Redesigning a nanobody against UPF0122 protein DCR73_05530

The target, from Bacillota and possibly one domain of the full protein: MDELEKKDRYNKLLFIYGNLLTENRLEKIESYFALDLSLSEIAEEDGVSRNAVHLSIKEAIKELEYYESKLHLLERRERIEKLLEDDKSIDEIKETLKKEIEYGI

The starting nanobody: QVQLVESGGGLVQAGGSLRLSCAASGIILSDAINAWYRQDPGKQRALVARIGRGGRTRYDDSVKGRFTISRDNAKNTVHLQMNSLKPEDTAVYYCNAFVLSRSERYWGQGTQVTVSS

This is the structural model for those sequences.
């Protein structure tokens, strides 16, 4: 699986849902993705094993994906962004947004 | 375009103080994770201090109690107050902003800090 595509997705999920994580868990995952610290560097900083940091980040990712599986906020955000980027007419944009509202997204 | 511009570096005697500033244009720093890194001659850049979107700060152990990172949201600037400077603090200091919503990292040009013994 493409590691860059995963990192991009997780950063966006972190932007949307990051405040739902515990502060300790948020700091580890931000250190890894936003500050480009290695697992070893984070482990040394926090006084834990590299494997413990890896598991903590893995569990944070599972939690973020769980929120998205229930709320779909990233999916909705990306659909709206695509509407704004496409050279669509005002009427096409209105029709699409109308459908989004009717389906409760 | 996104631009980060550092200022406030220079030559200072050991025990002295400097205040680094980083001014941003093209992004809002309060929406980013902001950090200061430093690069010793011949080494890789190392994280010195960071400030999260909620204002939470964290420091490398070697600078705790001496350095303070802060953000001025009205001026869209991030600062590093450096007190009790040591010759070991001699480095090029870089401002960094990571914008989670874009998954993009921005760097300044760097500012030289030289601490004489």
């Amino acid at each position: 699986m493409d590691e860059l595509e995963k990192k991009d997705r997780y950063n966006k999920l972190l932007f949307i849902y990051g405040n739902l994580l515990t502060e300790n868990r948020l700091e580890k995952i931000e250190s890894y993705f936003a500050l480009d610290l290695s697992l070893s560097e984070i482990a040394e900083e926090d006084g834990v094993s590299r494997n413990a940091v890896h598991l903590s980040i893995k569990e944070a990712i599972k939690e973020l994906e769980y929120y998205e599986s229930k709320l779909h906020l990233l999916e909705r955000r990306e659909r709206i962004e695509k509407l704004l980027e496409d050279d669509k007419s005002i009427d096409e944009i209105k029709e699409t947004l109308k459908k989004e509202i009717e389906y409760g997204i | 375009q996104v631009q980060l511009v550092e200022s406030g570096g220079g030559l200072v005697q050991a025990g002295g103080s400097l205040r680094l500033s980083c001014a941003a244009s093209g992004i809002i720093l309060s929406d980013a994770i902001n950090a200061w890194y430093r690069q010793d001659p011949g080494k890789q850049r190392a994280l010195v201090a960071r400030i999260g979107r909620g204002g939470r700060t964290r420091y490398d152990d070697s600078v705790k109690g001496r350095f303070t990172i802060s953000r001025d949201n009205a001026k869209n600037t991030v600062h590093l107050q450096m007190n009790s400077l040591k010759p070991e603090d001699t480095a090029v200091y870089y401002c960094n902003a990571f914008v989670l919503s874009r998954s993009e990292r921005y760097w300044g040009q760097g500012t030289q800090v030289t601490v004489s013994s």

The site is mostly helical. The target offers nonpolar side chains at Leu14, Phe15, Leu26, Ala34 and Leu35, amid acidic ones such as Glu23, Glu27, Glu30, Asp36, Glu45 and Asp46. The nanobody, our binder, meets them chiefly with its CDR2 and CDR3 loops. We number each chain sequentially, without an antibody numbering scheme. All the structures and binding outcomes here are computed; none is measured.

Trial 1. We begin in CDR2 with Arg56Ser. The binder's arginine lies against the target's Glu23 and forms a salt bridge with it. With Arg56Ser, predicted binding improves, and this becomes the working design. The serine only grazes the target's Glu23 and Glu27, so the contacts don't explain the gain. Perhaps the bridge never repaid the cost of immobilizing a long, flexible side chain.

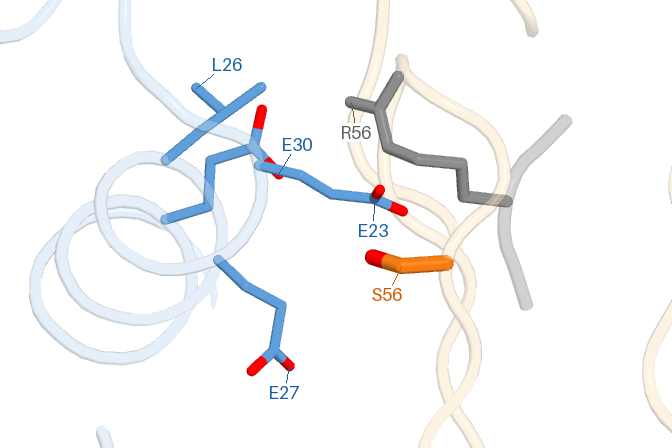
Arg56Ser near target Glu23 and Glu27, with the old side chain gray, the new one orange and target residues blue. Each close-up shows one of several predicted models, with close polar atoms joined by dashes; the text goes by what most predictions agree on, which may be fewer bonds.

Trial 2. Next comes Leu100Ile in CDR3, where the binder's leucine rests on the target's Asn11, Leu14 and Phe15. Predicted affinity for this variant goes down sharply, and we keep leucine. The model cannot place the variant with confidence, so we have no contacts to interpret. Isoleucine is just as large but branches closer to the backbone, which suggests that shape matters here.

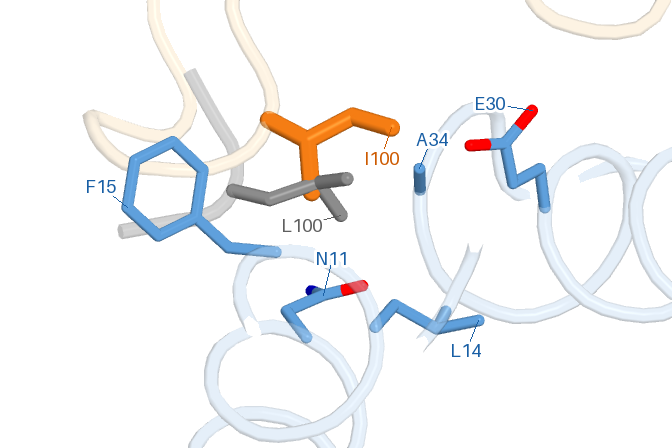
Leu100Ile beside target Asn11, Leu14 and Phe15.

Trial 3. Back in CDR2, we try Arg53Ile. The arginine touches the target's Phe15 and hydrogen-bonds to the backbone of Leu14 and Phe15. The variant's modelled affinity rises above that of the working design, so we adopt it. Ile53 settles against the target's Gly18 and Leu26, while its backbone hydrogen-bonds to Glu30. Binder Ser56 also gains a hydrogen bond to target Glu23. Glycine leaves room on a helix surface, and a compact hydrophobic group probably fills it well.

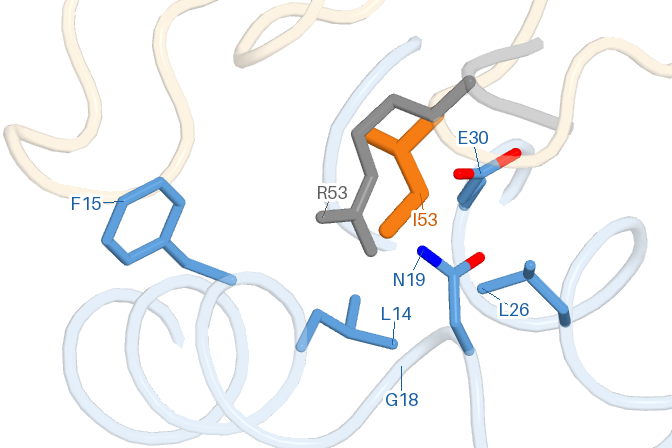
Arg53Ile among target Phe15, Gly18, Leu26 and Glu30.

Trial 4. Next door is Gly54Asn. The binder's glycine makes only glancing contact with the target's Asn19 and Leu26. The prediction classes this replacement as affinity-enhancing, and we carry it forward. Asn54 leans on the target's Leu26, although binder Ser56 loses its hydrogen bond to Glu23. Covering more of that leucine may help, as may making the loop less flexible.

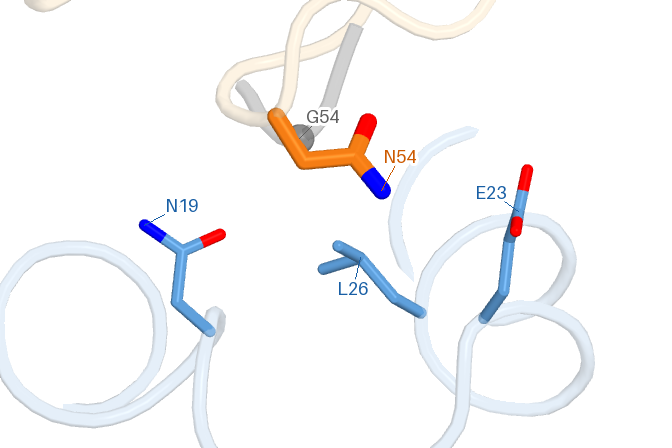
Gly54Asn near target Asn19, Glu23 and Leu26.

Trial 5. Now take Phe98Val in CDR3, where the ring contacts the target's Asn11 and Ala34. Given valine, the binder is expected to bind better, and the replacement joins the working design. Val98 touches only Ala34, but its neighbors adjust: binder Ser101 gains a backbone hydrogen bond to target Arg77, and binder Ser103 packs against Asn11 while giving up a hydrogen bond to Asp8. The Ser56 bond to Glu23 also returns. Removing the ring plausibly lets CDR3 seat itself better.

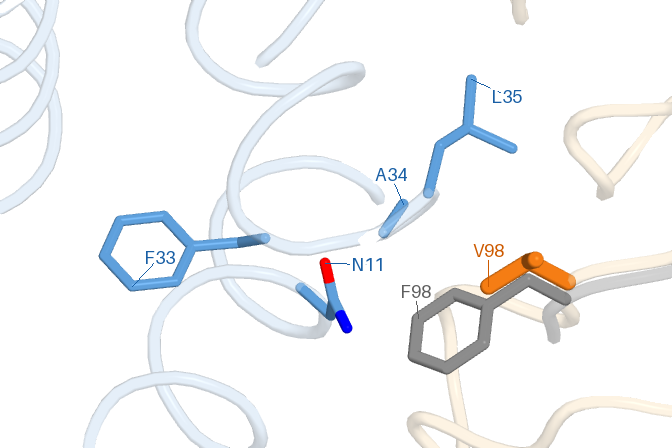
Phe98Val beside target Asn11 and Ala34.

Trial 6. We move to CDR1 for Ile28Leu. This isoleucine has no lasting contact with the target. With Ile28Leu, computed binding holds about steady, and we retain isoleucine. Leucine makes no lasting contact either, so the exchange presumably changes little that the target can sense.

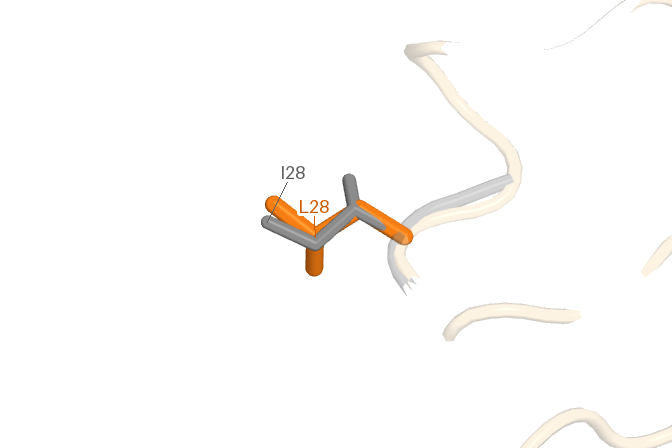
Ile28Leu, with no target residue near enough to be drawn.

Trial 7. In CDR3 we try Arg102Ser. The arginine just brushes the target's Asp8 and Lys12. Predicted affinity goes down, so arginine stays. Serine still brushes Asp8, but binder Ser101 loses its bond to target Arg77, Ser103 its packing on Asn11, and Arg105 its bond to the Leu35 backbone. A residue with little contact of its own may still support the loop around it.

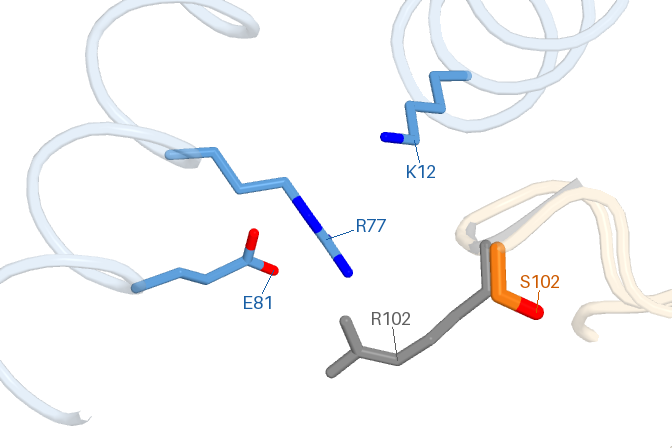
Arg102Ser near target Lys12, Arg77 and Glu81.

Trial 8. Consider Ser101Thr. The binder's serine sits on the target's Phe15, and its backbone hydrogen-bonds to Arg77. The variant's modelled affinity sinks below that of the working design, and we set it aside. Threonine touches both target residues but lacks the backbone bond. Binder Ser103 also trades its packing on target Asn11 for a hydrogen bond to Asp8. One extra methyl group seems enough to nudge the loop.

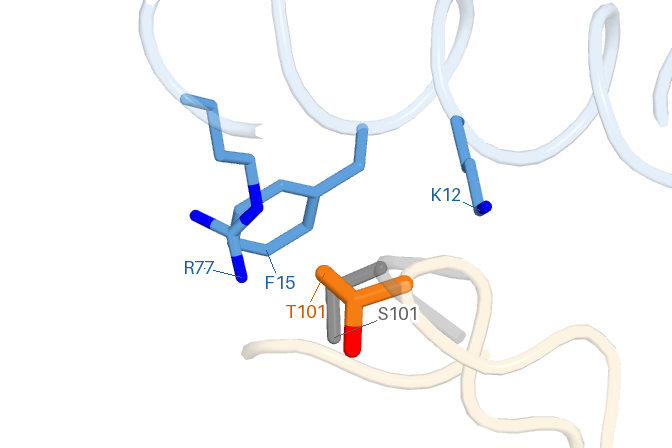
Ser101Thr beside target Phe15 and Arg77.

Trial 9. Further along CDR3 comes Ser103Thr. This serine nestles against the target's Asp8 and Asn11, hydrogen-bonding to the latter. The prediction is strongly affinity-reducing, so we keep serine. Threonine hydrogen-bonds to both and touches the target's Lys7, yet binder Ser101 loses its bond to Arg77. The added bulk may displace the loop, though the contacts hardly account for so large a drop.

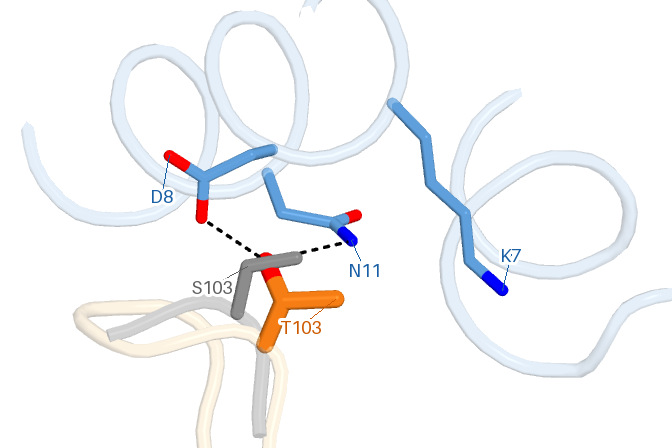
Ser103Thr among target Lys7, Asp8 and Asn11.

Trial 10. With Ser101Tyr we return to the serine that contacts the target's Phe15 and Arg77. Given tyrosine, the binder is expected to bind worse, and the working design stands. The ring reaches the target's Lys12, Phe15, Arg77 and Glu81, and hydrogen-bonds to Glu81. However, the backbone bond to Arg77 disappears, and binder Ser103 and Arg105 both lose packing. The new contacts appear to come at the expense of the loop's overall fit.

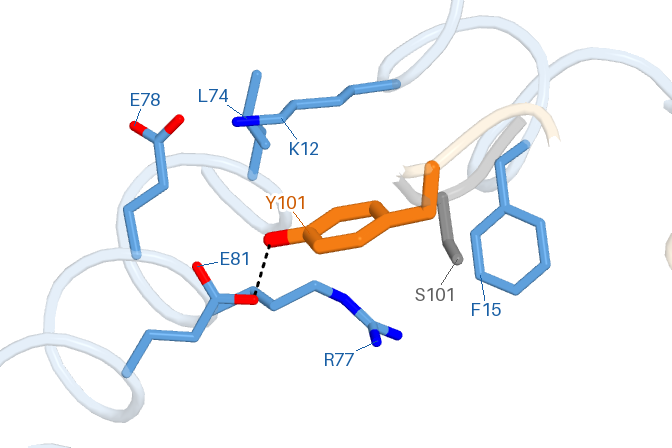
Ser101Tyr among target Lys12, Phe15, Arg77 and Glu81.

Trial 11. Next is Val98Thr, at the CDR3 valine resting on the target's Ala34. With Val98Thr, predicted binding is essentially unchanged, and valine remains. Threonine preserves the packing and adds a hydrogen bond to the Ala34 backbone, while binder Ser56 loses its bond to Glu23. The two side chains have similar shapes, so size probably counts for more than polarity here.

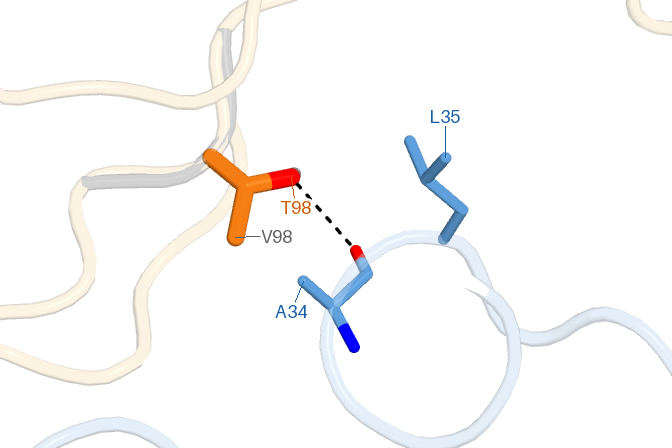
Val98Thr beside target Ala34 and Leu35.

Trial 12. At the end of CDR2 we try Tyr59Phe. The tyrosine scarcely reaches the target's Glu45. Predicted affinity stays about the same, and we leave tyrosine in place. Phenylalanine makes equally faint contact, suggesting that the hydroxyl contributes little to this interface.

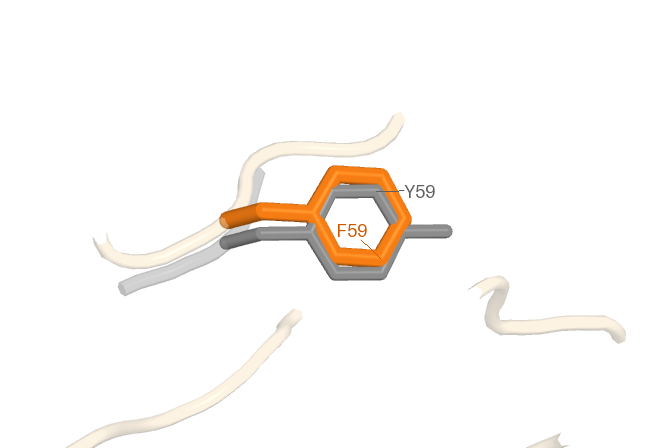
Tyr59Phe, with no target residue within drawing range.

Trial 13. Now Ser103Tyr replaces the CDR3 serine lying against the target's Asp8 and Asn11. The variant's modelled affinity falls far below that of the working design, which we retain. Tyrosine spreads across the target's Leu4, Lys7, Asp8 and Asn11 but makes no hydrogen bond to Asn11. Binder Ser101 and Arg105 lose their bonds to Arg77 and the Leu35 backbone, respectively. As with threonine, extra volume seems to disturb the loop.

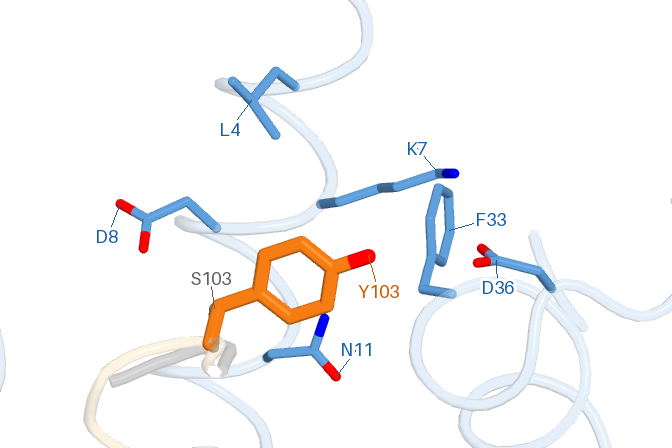
Ser103Tyr among target Leu4, Lys7, Asp8 and Asn11.

Trial 14. Ser103Trp changes the same serine, the hydrogen-bond partner of the target's Asn11. It is classed as strongly affinity-reducing in the prediction, and we pass it over. Tryptophan covers the same four target residues as tyrosine and loses the same bonds, and binder Arg105 also stops packing on Leu35. Three larger side chains now point to a position with little tolerance for bulk.

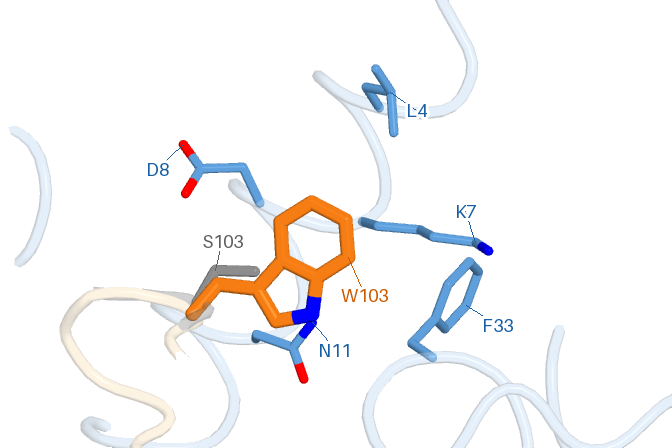
Ser103Trp against target Leu4, Lys7, Asp8 and Asn11.

Trial 15. We turn to Leu100Lys, at the leucine spanning the target's Asn11, Leu14 and Phe15. Given lysine, the binder is expected to bind far worse, so leucine stays. Lysine holds on to Phe15 alone. Binder Asp31 loses contact with that ring, and binder Ser103 loses its bond to Asn11. A flexible, charged chain probably cannot reproduce leucine's fit on this largely nonpolar patch.

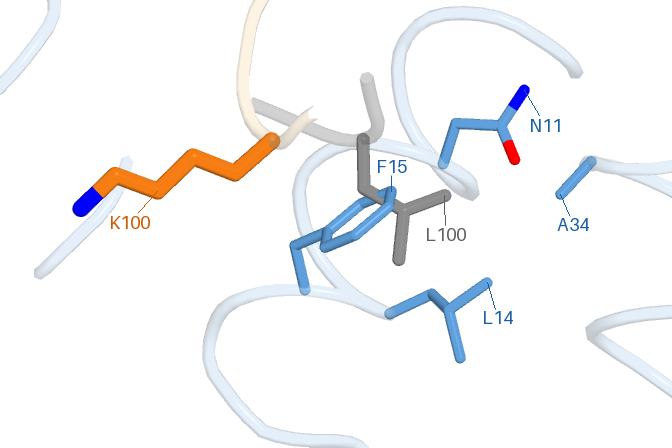
Leu100Lys near target Asn11, Leu14 and Phe15.

Trial 16. We revisit Leu100Ile on the present working design, whose leucine touches those same three target residues. With Leu100Ile, computed binding again weakens greatly, and we discard it. This time we can read the contacts: isoleucine reaches the target's Asn11 and Leu14 but misses Phe15. Binder Leu47, Ile53 and Ser101 each lose a contact too. Hydrophobicity alone appears insufficient, since neither substitute spans the whole patch.

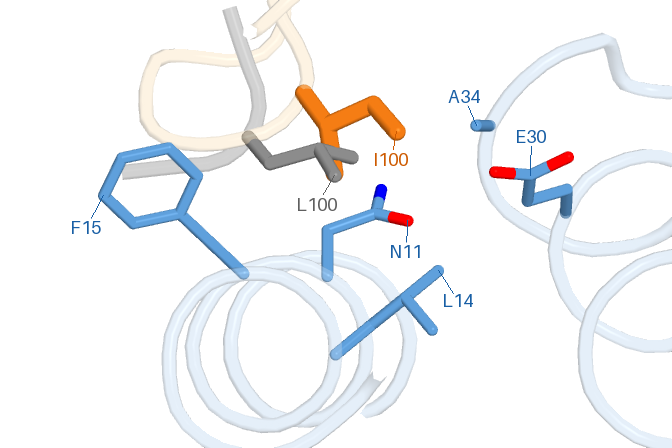
Leu100Ile alongside target Asn11, Leu14 and Phe15.

Trial 17. In CDR2 we try Asn54Arg, where asparagine leans on the target's Leu26. Predicted affinity stays roughly level, and we keep asparagine. Arginine retains the Leu26 contact, hydrogen-bonds to the target's backbone at Gly18, Asn19 and Leu21, and forms a salt bridge with Glu23. These bonds may only just repay the cost of shedding water and ordering the side chain.

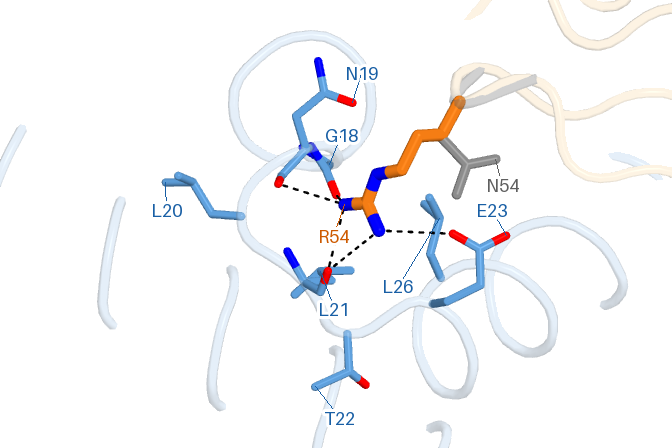
Asn54Arg among target Gly18, Asn19, Leu21, Glu23 and Leu26.

Trial 18. Consider Ser101Asp, at the serine that touches the target's Phe15 and bonds through its backbone to Arg77. The variant's modelled affinity drops below that of the working design, so serine stays. Aspartate keeps the Phe15 contact and forms a salt bridge with Arg77. Like threonine and tyrosine, though, it loses the backbone bond and binder Ser103's packing on Asn11, which suggests that loop geometry outweighs charge pairing here.

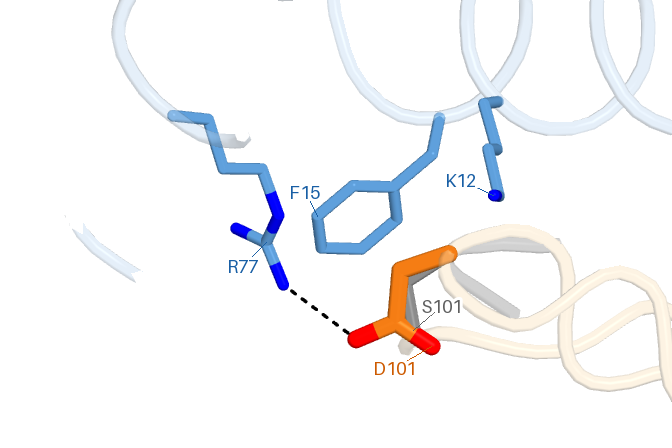
Ser101Asp beside target Phe15 and Arg77.

The best design overall carries Arg53Ile + Gly54Asn + Arg56Ser + Phe98Val. It is predicted to bind far better than the starting nanobody, and its interface is modelled with confidence.

Its sequence: QVQLVESGGGLVQAGGSLRLSCAASGIILSDAINAWYRQDPGKQRALVARIGINGSTRYDDSVKGRFTISRDNAKNTVHLQMNSLKPEDTAVYYCNAVVLSRSERYWGQGTQVTVSS

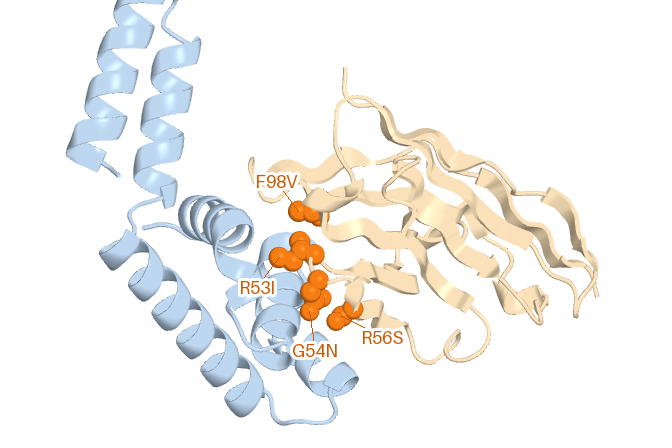
The final complex, with the target pale blue, the binder pale orange and the replaced side chains as orange spheres.

So what does this target want? In CDR3, the predictions favor leucine at binder position 100, spanning the target's Asn11, Leu14 and Phe15. They favor a small branched residue at 98, valine or threonine, over Ala34, and serines at 101 and 103, facing Arg77 and Asn11, with arginine between them. In CDR2, they favor a compact hydrophobe at 53 against the target's Gly18 and Leu26, asparagine or arginine at 54 covering Leu26, and serine over arginine at 56.

Around these, binder Arg50, Arg58 and Arg105 pair with the target's Glu27, Asp36, Glu45 and Asp46, while binder Asp31, Ile33 and Leu47 add packing. None of those six is varied, so their importance is inferred from contacts alone.

The predictions argue against isoleucine or lysine at 100, enlarging either CDR3 serine, and shortening Arg102 to serine. On this surface, they reward a well-seated loop more reliably than an added salt bridge or a larger ring.